# Antibody changes against a glutaredoxin

The target is a glutaredoxin from Gammaproteobacteria: MTTLTLYHREGCHLCDNMADALTPLAAELRFTLAYVDIDADPELRQRFNEKIPVLMVGEDVVCCHFLDEKALRQALTDG

The starting Fv, with heavy (HC) and light (LC) chains each numbered sequentially: VH: EVQLVESGGGLVKPGGSLKLSCAASGFTVNSYNMSWVRQSPEKRLEWVATIESGSDETYYPDSVKGRFTISRDNAKNTLYLQMSSLRSDDTAIYYCTRNLGKNGAFDYWGQGTILTVSS VL: DIVVTQSPKFMSTSAGDRVSITCKARQDIGYYLNWYQQKPGQSPKLLIYRTVWLLTGVPDRFTGSGSGTDFTLTISSVQSEDVADYFCQQSYSTSVTFGAGTKLELK

In silico complex, binder last:
Amino acid sequence: MTTLTLYHREGCHLCDNMADALTPLAAELRFTLAYVDIDADPELRQRFNEKIPVLMVGEDVVCCHFLDEKALRQALTDG
Amino acid sequence: EVQLVESGGGLVKPGGSLKLSCAASGFTVNSYNMSWVRQSPEKRLEWVATIESGSDETYYPDSVKGRFTISRDNAKNTLYLQMSSLRSDDTAIYYCTRNLGKNGAFDYWGQGTILTVSS
Amino acid sequence: DIVVTQSPKFMSTSAGDRVSITCKARQDIGYYLNWYQQKPGQSPKLLIYRTVWLLTGVPDRFTGSGSGTDFTLTISSVQSEDVADYFCQQSYSTSVTFGAGTKLELK
């Protein structure tokens, strides 16, 4: 089963919107969702600070800031 | 590393008062909503207080409203729970927690401090 | 306050089994349902945020599902370290509330 990782920060409006959009898709598209707070790790903060939200599959970026559902479906089928 | 360490629990007679402390490290306490959650001897979990980040607005359930006060000292990075008019059904482990999201899921918990209210 | 009712209260299972714990809310709470694990002698630990989101360090044998009023926590292959109490909790309202808990034991 494919794992999507959402890198987020507390208080981030765009992060909340992406999480809300992804939540109903989890059942339809059969993926696991991981929720990672970038402020818990200085390396993650450095890498993602102004780029969040970032949605990734493995090491590949699927989309930033806004959910790109077409890119998401492409990433899940290329597996 | 995020850590929360509670202290100040003990044995108190009914009607008494006690103040709990929670030392936070690895984050700035004022940047998050912070809460207290208690667990009864029967293992029931109950939220008892929240203080908002920045604004210092506070919220309580009816079970403790008027008897409990949450506060924080940003200079010490410390959260407090002042309890008064204690009853036997306030007997519990009291956990300091950090909120995830507006209303609170609780993503970090301390080890807890025990309050026993008994004659 | 929004009541959440958890079942079963008690579950005895074998290692490797698939188990499910349910949580029912008295009103539509969208996806605002969280799950906690509490191992013996430890503080609760947030496992799942907003129905489906796994926190860092949570094994992917744990899954959450549901919406509205009916929610499920599933463990696909129970391990011995999963012996714990499990609690659901709604965060839809400011006055957050917890289920009564489910105790998971191994046979």
């Amino acid at each position: 089963m494919t794992t999507l990782t959402l890198y987020h920060r507390e208080g981030c409006h765009l992060c909340d919107n992406m999480a809300d959009a992804l939540t109903p898709l989890a059942a339809e598209l059969r993926f696991t969702l991981a929720y990672v707070d970038i402020d818990a790790d200085p390396e993650l903060r450095q890498r993602f600070n102004e780029k969040i939200p970032v949605l990734m599959v493995g090491e590949d970026v699927v989309c930033c800031h806004f959910l790109d559902e077409k890119a998401l479906r492409q990433a899940l089928t290329d597996g | 590393e995020v850590q929360l360490v509670e202290s100040g629990g003990g044995l108190v007679k009914p009607g008494g008062s006690l103040k709990l402390s929670c030392a936070a490290s690895g984050f700035t306490v004022n940047s998050y909503n912070m809460s207290w959650v208690r667990q009864s001897p029967e293992k029931r979990l109950e939220w008892v207080a929240t203080i908002e980040s920045g604004s210092d607005e506070t919220y309580y359930p009816d079970s403790v409203k008027g008897r409990f006060t949450i506060s924080r000292d940003n200079a010490k990075n410390t959260l407090y729970l002042q309890m008064s008019s204690l009853r036997s059904d306030d007997t519990a482990i009291y956990y300091c927690t950090r909120n995830l999201g507006k209303n609170g899921a609780f993503d970090y918990w301390g080890q807890g401090t025990i309050l026993t209210v008994s004659s | 306050d929004i009541v959440v009712t958890q079942s079963p209260k008690f579950m005895s299972t074998s290692a490797g089994d698939r188990v499910s714990i349910t949580c029912k809310a008295r009103q539509d709470i969208g996806y605002y349902l969280n799950w906690y694990q509490q191992k013996p002698g430890q503080s609760p630990k947030l496992l799942i945020y907003r129905t489906v989101w796994l926190l860092t360090g949570v094994p992917d044998r744990f899954t959450g599902s549901g919406s509205g009023t009916d929610f499920t926590l599933t463990i696909s292959s129970v391990q011995s370290e999963d012996v714990a109490d499990y609690f659901c909790q709604q965060s839809y309202s400011t006055s957050v509330t917890f289920g009564a808990g489910t105790k998971l034991e191994l046979k």

Every structure and binding outcome here is computed, not measured.

## Step 1: HC G101F and LC W53L

Q: The template, meaning the best design so far, is initially the starting Fv. Its HC G101 makes a backbone hydrogen bond to target E10. LC W53, in CDR-L2, lies against target L6, A19, L22, L33, A34 and Y35 and hydrogen-bonds to T23. What follows from phenylalanine at 101 and leucine at 53?

A: The pair is predicted to weaken binding greatly, and no reliable complex emerges. Leucine probably underfills the tryptophan's hydrophobic site, while phenylalanine may crowd the HC loop. Their effects cannot be separated.

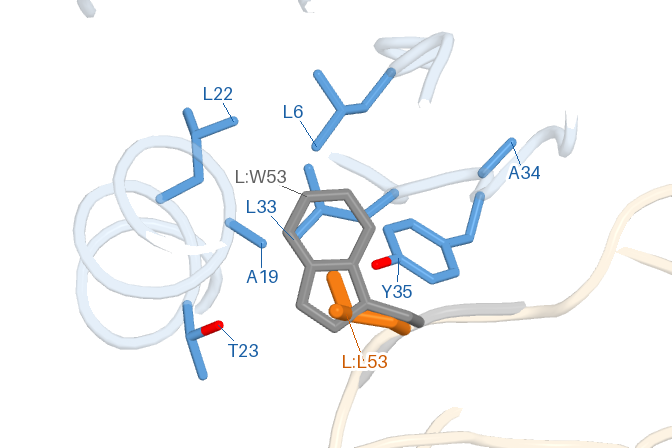
LC W53L is overlaid on the earlier pose near target L6, L22, T23 and Y35, with the old side chain gray, the new one orange and target residues blue. Dashes in these pictures mark polar contacts in a single prediction; the text goes by what most predictions agree on, which may be fewer bonds.

## Step 2: LC Y31D and LC L54A

Q: LC Y31, in CDR-L1, rests on target T23 and P24. LC L54 touches target T32 and forms backbone hydrogen bonds with the strand residues L33 and Y35. How do two smaller side chains fare?

A: The variant ranks far lower, with no dependable pose. Aspartate seems a poor cover for proline, and alanine removes hydrophobic bulk, but either change could be responsible.

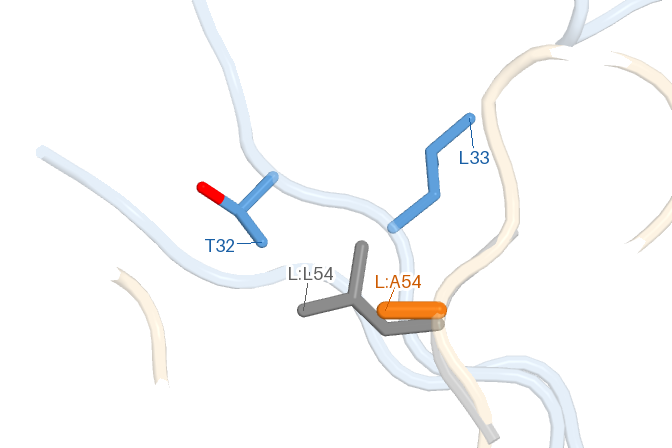
LC L54A is overlaid on the earlier pose beside target T32 and L33.

## Step 3: LC Y31N

Q: What if the tyrosine over target T23 and P24 becomes a neutral asparagine, with nothing else changed?

A: Predicted binding weakens sharply, and the complex cannot be placed with confidence. Aromatic rings pack well against proline, so the likely cause is the loss of that broad face.

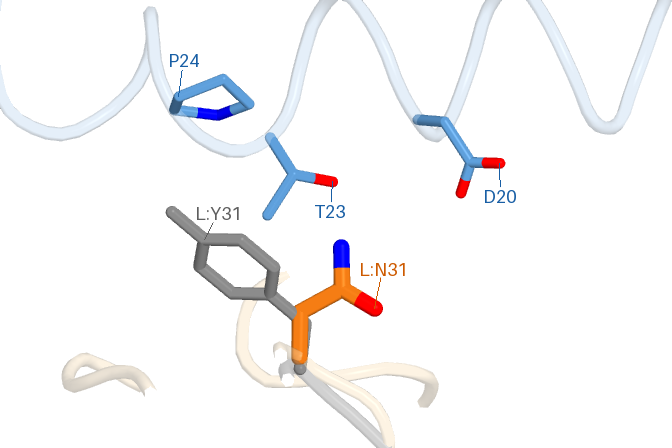
LC Y31N is shown with target D20, T23 and P24.

## Step 4: LC T56Y

Q: LC T56, in CDR-L2, only grazes target Y35 and V36. What does a larger, aromatic residue do here?

A: It ranks lower than the template. The tyrosine does settle against target V36, so an added contact is no guarantee of improvement. Its bulk may carry a cost that the contacts do not reveal.

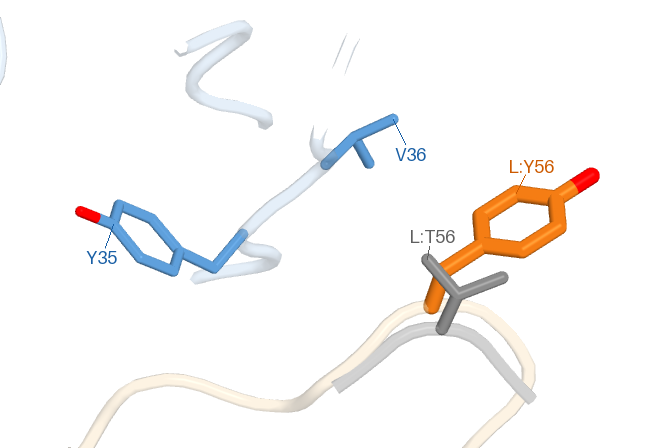
LC T56Y is shown with target Y35 and V36.

## Step 5: HC N103R and HC D107L

Q: Neither of these CDR-H3 residues makes lasting contact with the target. What happens when one gains a positive charge and the other loses a negative one?

A: Together they are predicted to strengthen binding, and both enter the template. Neither new residue touches the target steadily, and LC V52 loses its contact with target L33. A more positive loop may suit this acidic target, or the loop's shape may shift, but neither change can be credited alone.

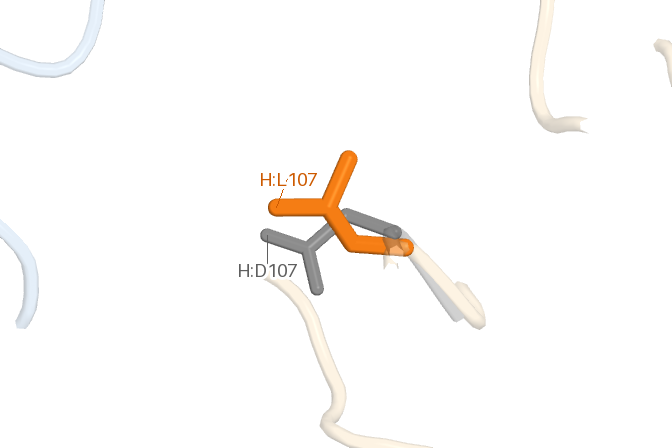
HC D107L is shown, with no target residue close enough to draw.

## Step 6: LC Y31E and LC W53Y

Q: LC Y31 covers target T23 and P24, while LC W53 fills the site between target L22 and Y35. How does the design respond to glutamate at 31 and a different aromatic at 53?

A: It falls far down the ranking and yields no trustworthy pose. Glutamate lacks a ring and may be repelled by target D20, and tyrosine offers less surface than tryptophan. Since both change, this does not show whether tyrosine alone could serve at 53.

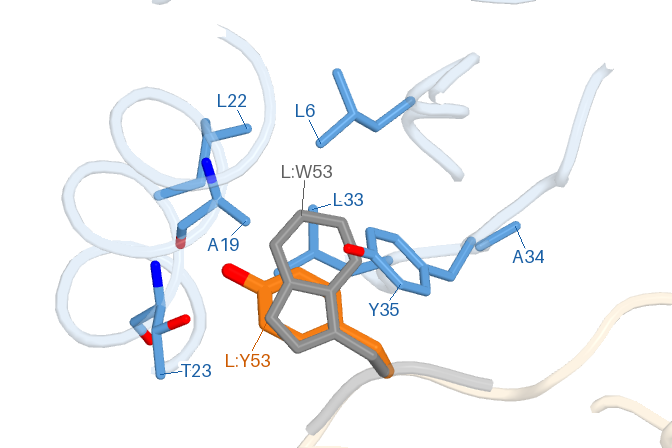
LC W53Y is overlaid on the earlier pose near target L6, L22, T23 and Y35.

## Step 7: LC Y32K

Q: LC Y32, in CDR-L1, has no steady hold on the target. What is the effect of lysine?

A: Binding is predicted to weaken markedly. Lysine makes no lasting contact either, leaving the result unexplained by contacts. Its charge might disturb nearby binder residues such as LC R50, which forms a salt bridge with target D20.

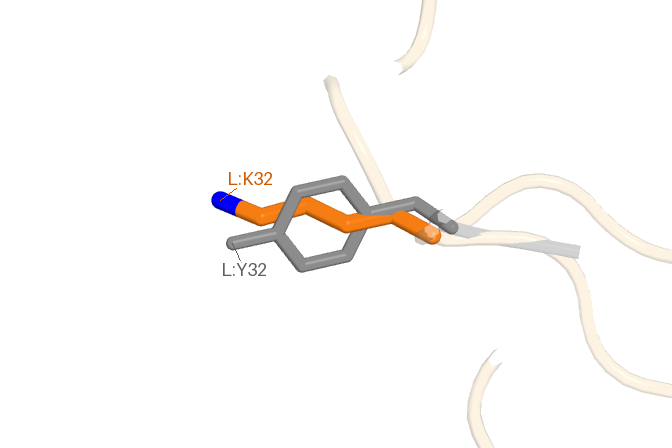
LC Y32K is shown, with no target residue within drawing range.

## Step 8: HC Y32M and LC L54I

Q: HC Y32, in CDR-H1, leans on target E10. LC L54 touches target T32 and pairs with the backbone of L33 and Y35. What comes of methionine and isoleucine in their places?

A: This combination ranks far lower. Methionine still meets target E10, and isoleucine keeps the backbone bonds but leaves T32. LC V52 regains target L33, while the salt bridge from HC R98 to target D37 disappears. That lost bridge may matter, though it cannot be traced to either change.

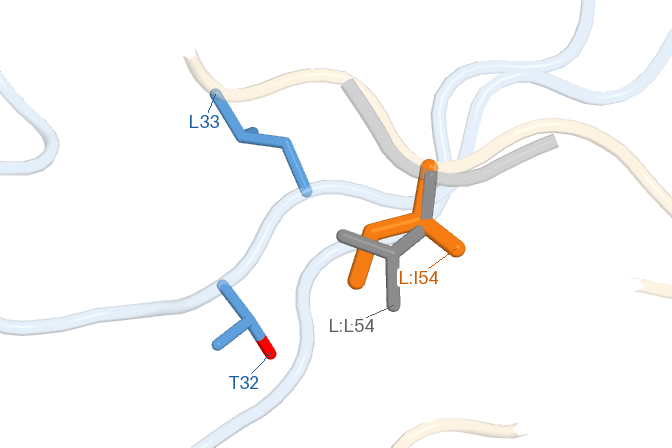
LC L54I is shown with target T32 and L33.

## Step 9: LC L54P

Q: Besides touching target T32, LC L54 bonds through its backbone to L33 and Y35. How does proline behave there?

A: A large weakening of binding is predicted, with no credible pose. Proline has no backbone NH to donate and restricts the chain's shape, so it probably breaks the pairing with the target strand.

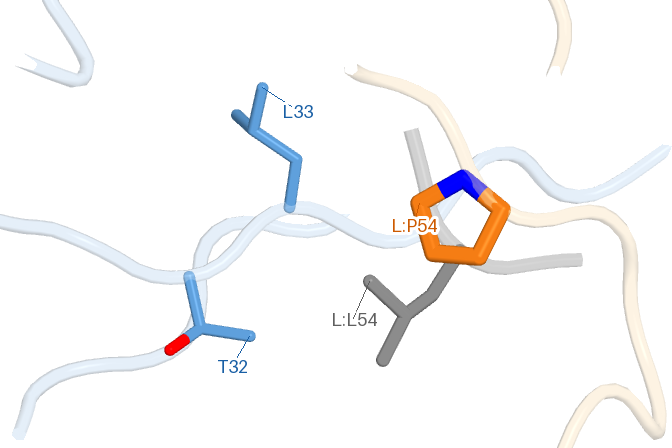
LC L54P is shown with target T32 and L33.

## Step 10: HC Y108D

Q: HC Y108, at the end of CDR-H3, just brushes target A40. What does aspartate do in its place?

A: The design ranks well below the template, a large drop. Aspartate makes no steady target contact, and HC R98 again loses target D37. The new charge may compete for the arginine, or the tyrosine may be needed to hold it in position.

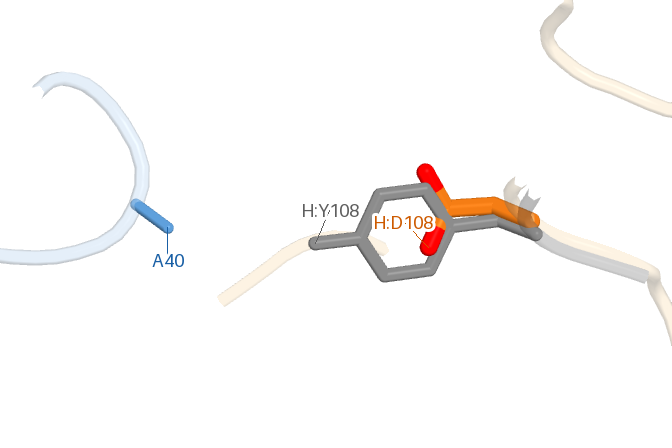
HC Y108D is shown with target A40.

## Step 11: LC Y32D

Q: LC Y32 still makes no lasting target contact. How does an acidic residue fare there?

A: This change is predicted to strengthen binding and joins the template. Aspartate also stays clear of the target, so the effect seems indirect. The contrast with lysine suggests a local charge preference, perhaps involving LC R50, and shows that adding positive charge is no general recipe.

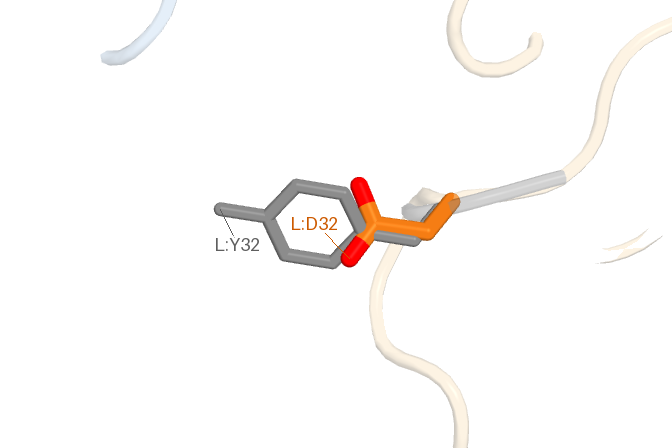
LC Y32D is shown, with no target residue near enough to appear.

## Step 12: LC L54M

Q: What happens when LC L54, touching target T32 and backbone-bonded to L33 and Y35, becomes methionine?

A: The variant ranks higher and becomes the template. The backbone bonds persist, although the T32 contact goes and LC V52 loses target A26. Packing on T32 therefore looks dispensable. A flexible, unbranched side chain may let the backbones pair more comfortably than isoleucine or proline does.

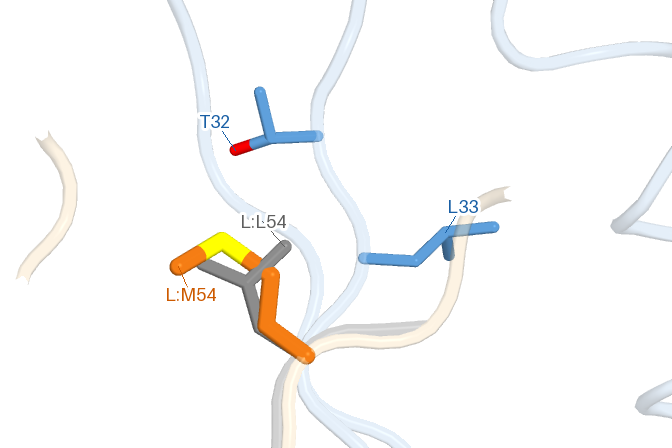
LC L54M is shown with target T32 and L33.

## Step 13: LC W53Q

Q: LC W53 both covers the hydrophobic site around target L6, L22 and Y35 and hydrogen-bonds to T23. What about glutamine, which can also donate a hydrogen bond?

A: On its own, this change is predicted to weaken binding severely, and no convincing complex forms. A polar amide apparently cannot replace the indole's broad nonpolar surface, consistent with the earlier variants lacking tryptophan.

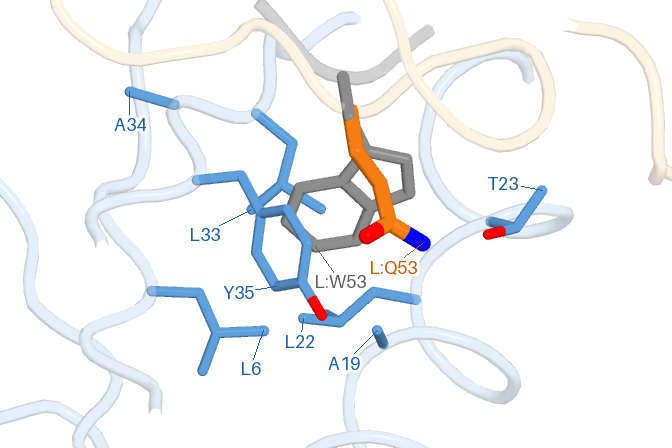
LC W53Q is overlaid on the earlier pose near target L6, L22, T23 and Y35.

## Step 14: HC L100I

Q: HC L100, in CDR-H3, sits against target Y35. What does its isomer do?

A: The ranking is essentially unchanged, and the template keeps leucine. Isoleucine also rests on target Y35, suggesting that either branching pattern supplies enough hydrophobic surface.

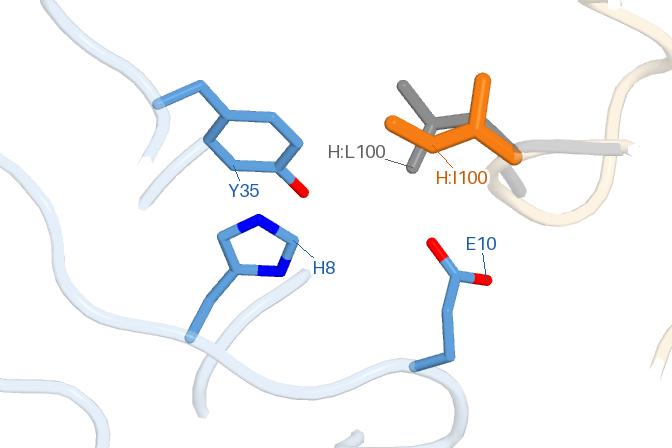
HC L100I is shown with target H8, E10 and Y35.

## Step 15: LC V52T

Q: LC V52, in CDR-L2, now packs only against target T23. What results from threonine, similar in shape but polar?

A: It ranks far lower. Threonine leaves target T23 and merely skims A26 and L33, and the bridge between HC R98 and target D37 is lost. A hydroxyl may suit this largely nonpolar spot poorly, shifting the whole Fv.

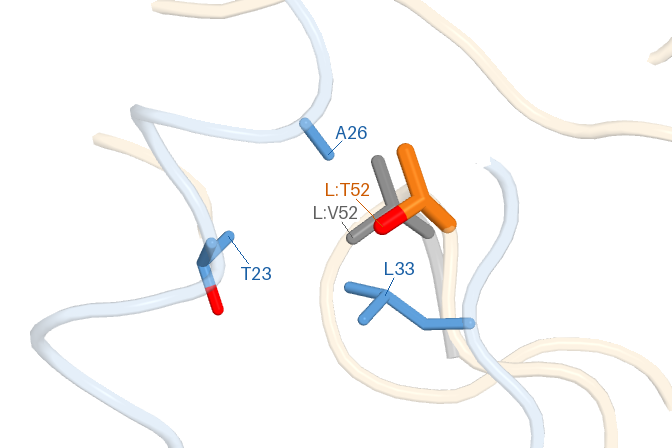
LC V52T is shown with target T23, A26 and L33.

## The final design

The best design comes from step 12 and carries HC N103R, HC D107L, LC Y32D and LC L54M. It ranks far higher than the start, and its predicted interface is confident.

Its sequence is: VH: EVQLVESGGGLVKPGGSLKLSCAASGFTVNSYNMSWVRQSPEKRLEWVATIESGSDETYYPDSVKGRFTISRDNAKNTLYLQMSSLRSDDTAIYYCTRNLGKRGAFLYWGQGTILTVSS VL: DIVVTQSPKFMSTSAGDRVSITCKARQDIGYDLNWYQQKPGQSPKLLIYRTVWMLTGVPDRFTGSGSGTDFTLTISSVQSEDVADYFCQQSYSTSVTFGAGTKLELK

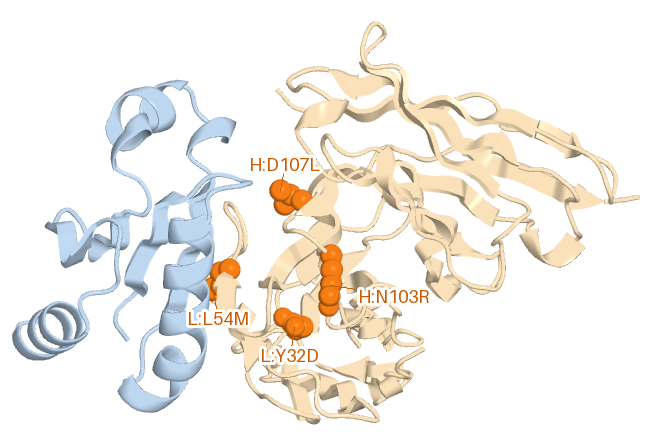
The final complex is shown with the target pale blue, the binder pale orange and the side chains that differ from the start as orange spheres.

## What this target wants

The predictions favor an interface centered on CDR-L2. LC 53 calls for tryptophan to span the target's helix and strands, with a nonpolar valine beside it at LC 52. LC 54 needs a backbone free to pair with target L33 and Y35, and methionine does best among the residues tried. LC 31 favors tyrosine over target T23 and P24, while HC 100 accepts leucine or isoleucine against Y35.

The best design also keeps salt bridges from HC R98 to target D37 and from LC R50 to D20. Every variant seen to lose the first ranks far lower. LC Y49 on target Y35, and HC Y32 and G101 at E10, complete the interface, though none is tested alone.

Away from direct contact, the predictions favor aspartate at LC 32 and the pair HC R103 and L107. They disfavor small or acidic replacements at LC 31, lysine at LC 32, polar substitutes at LC 52 or 53, proline at LC 54, tyrosine at LC 56 and aspartate at HC 108.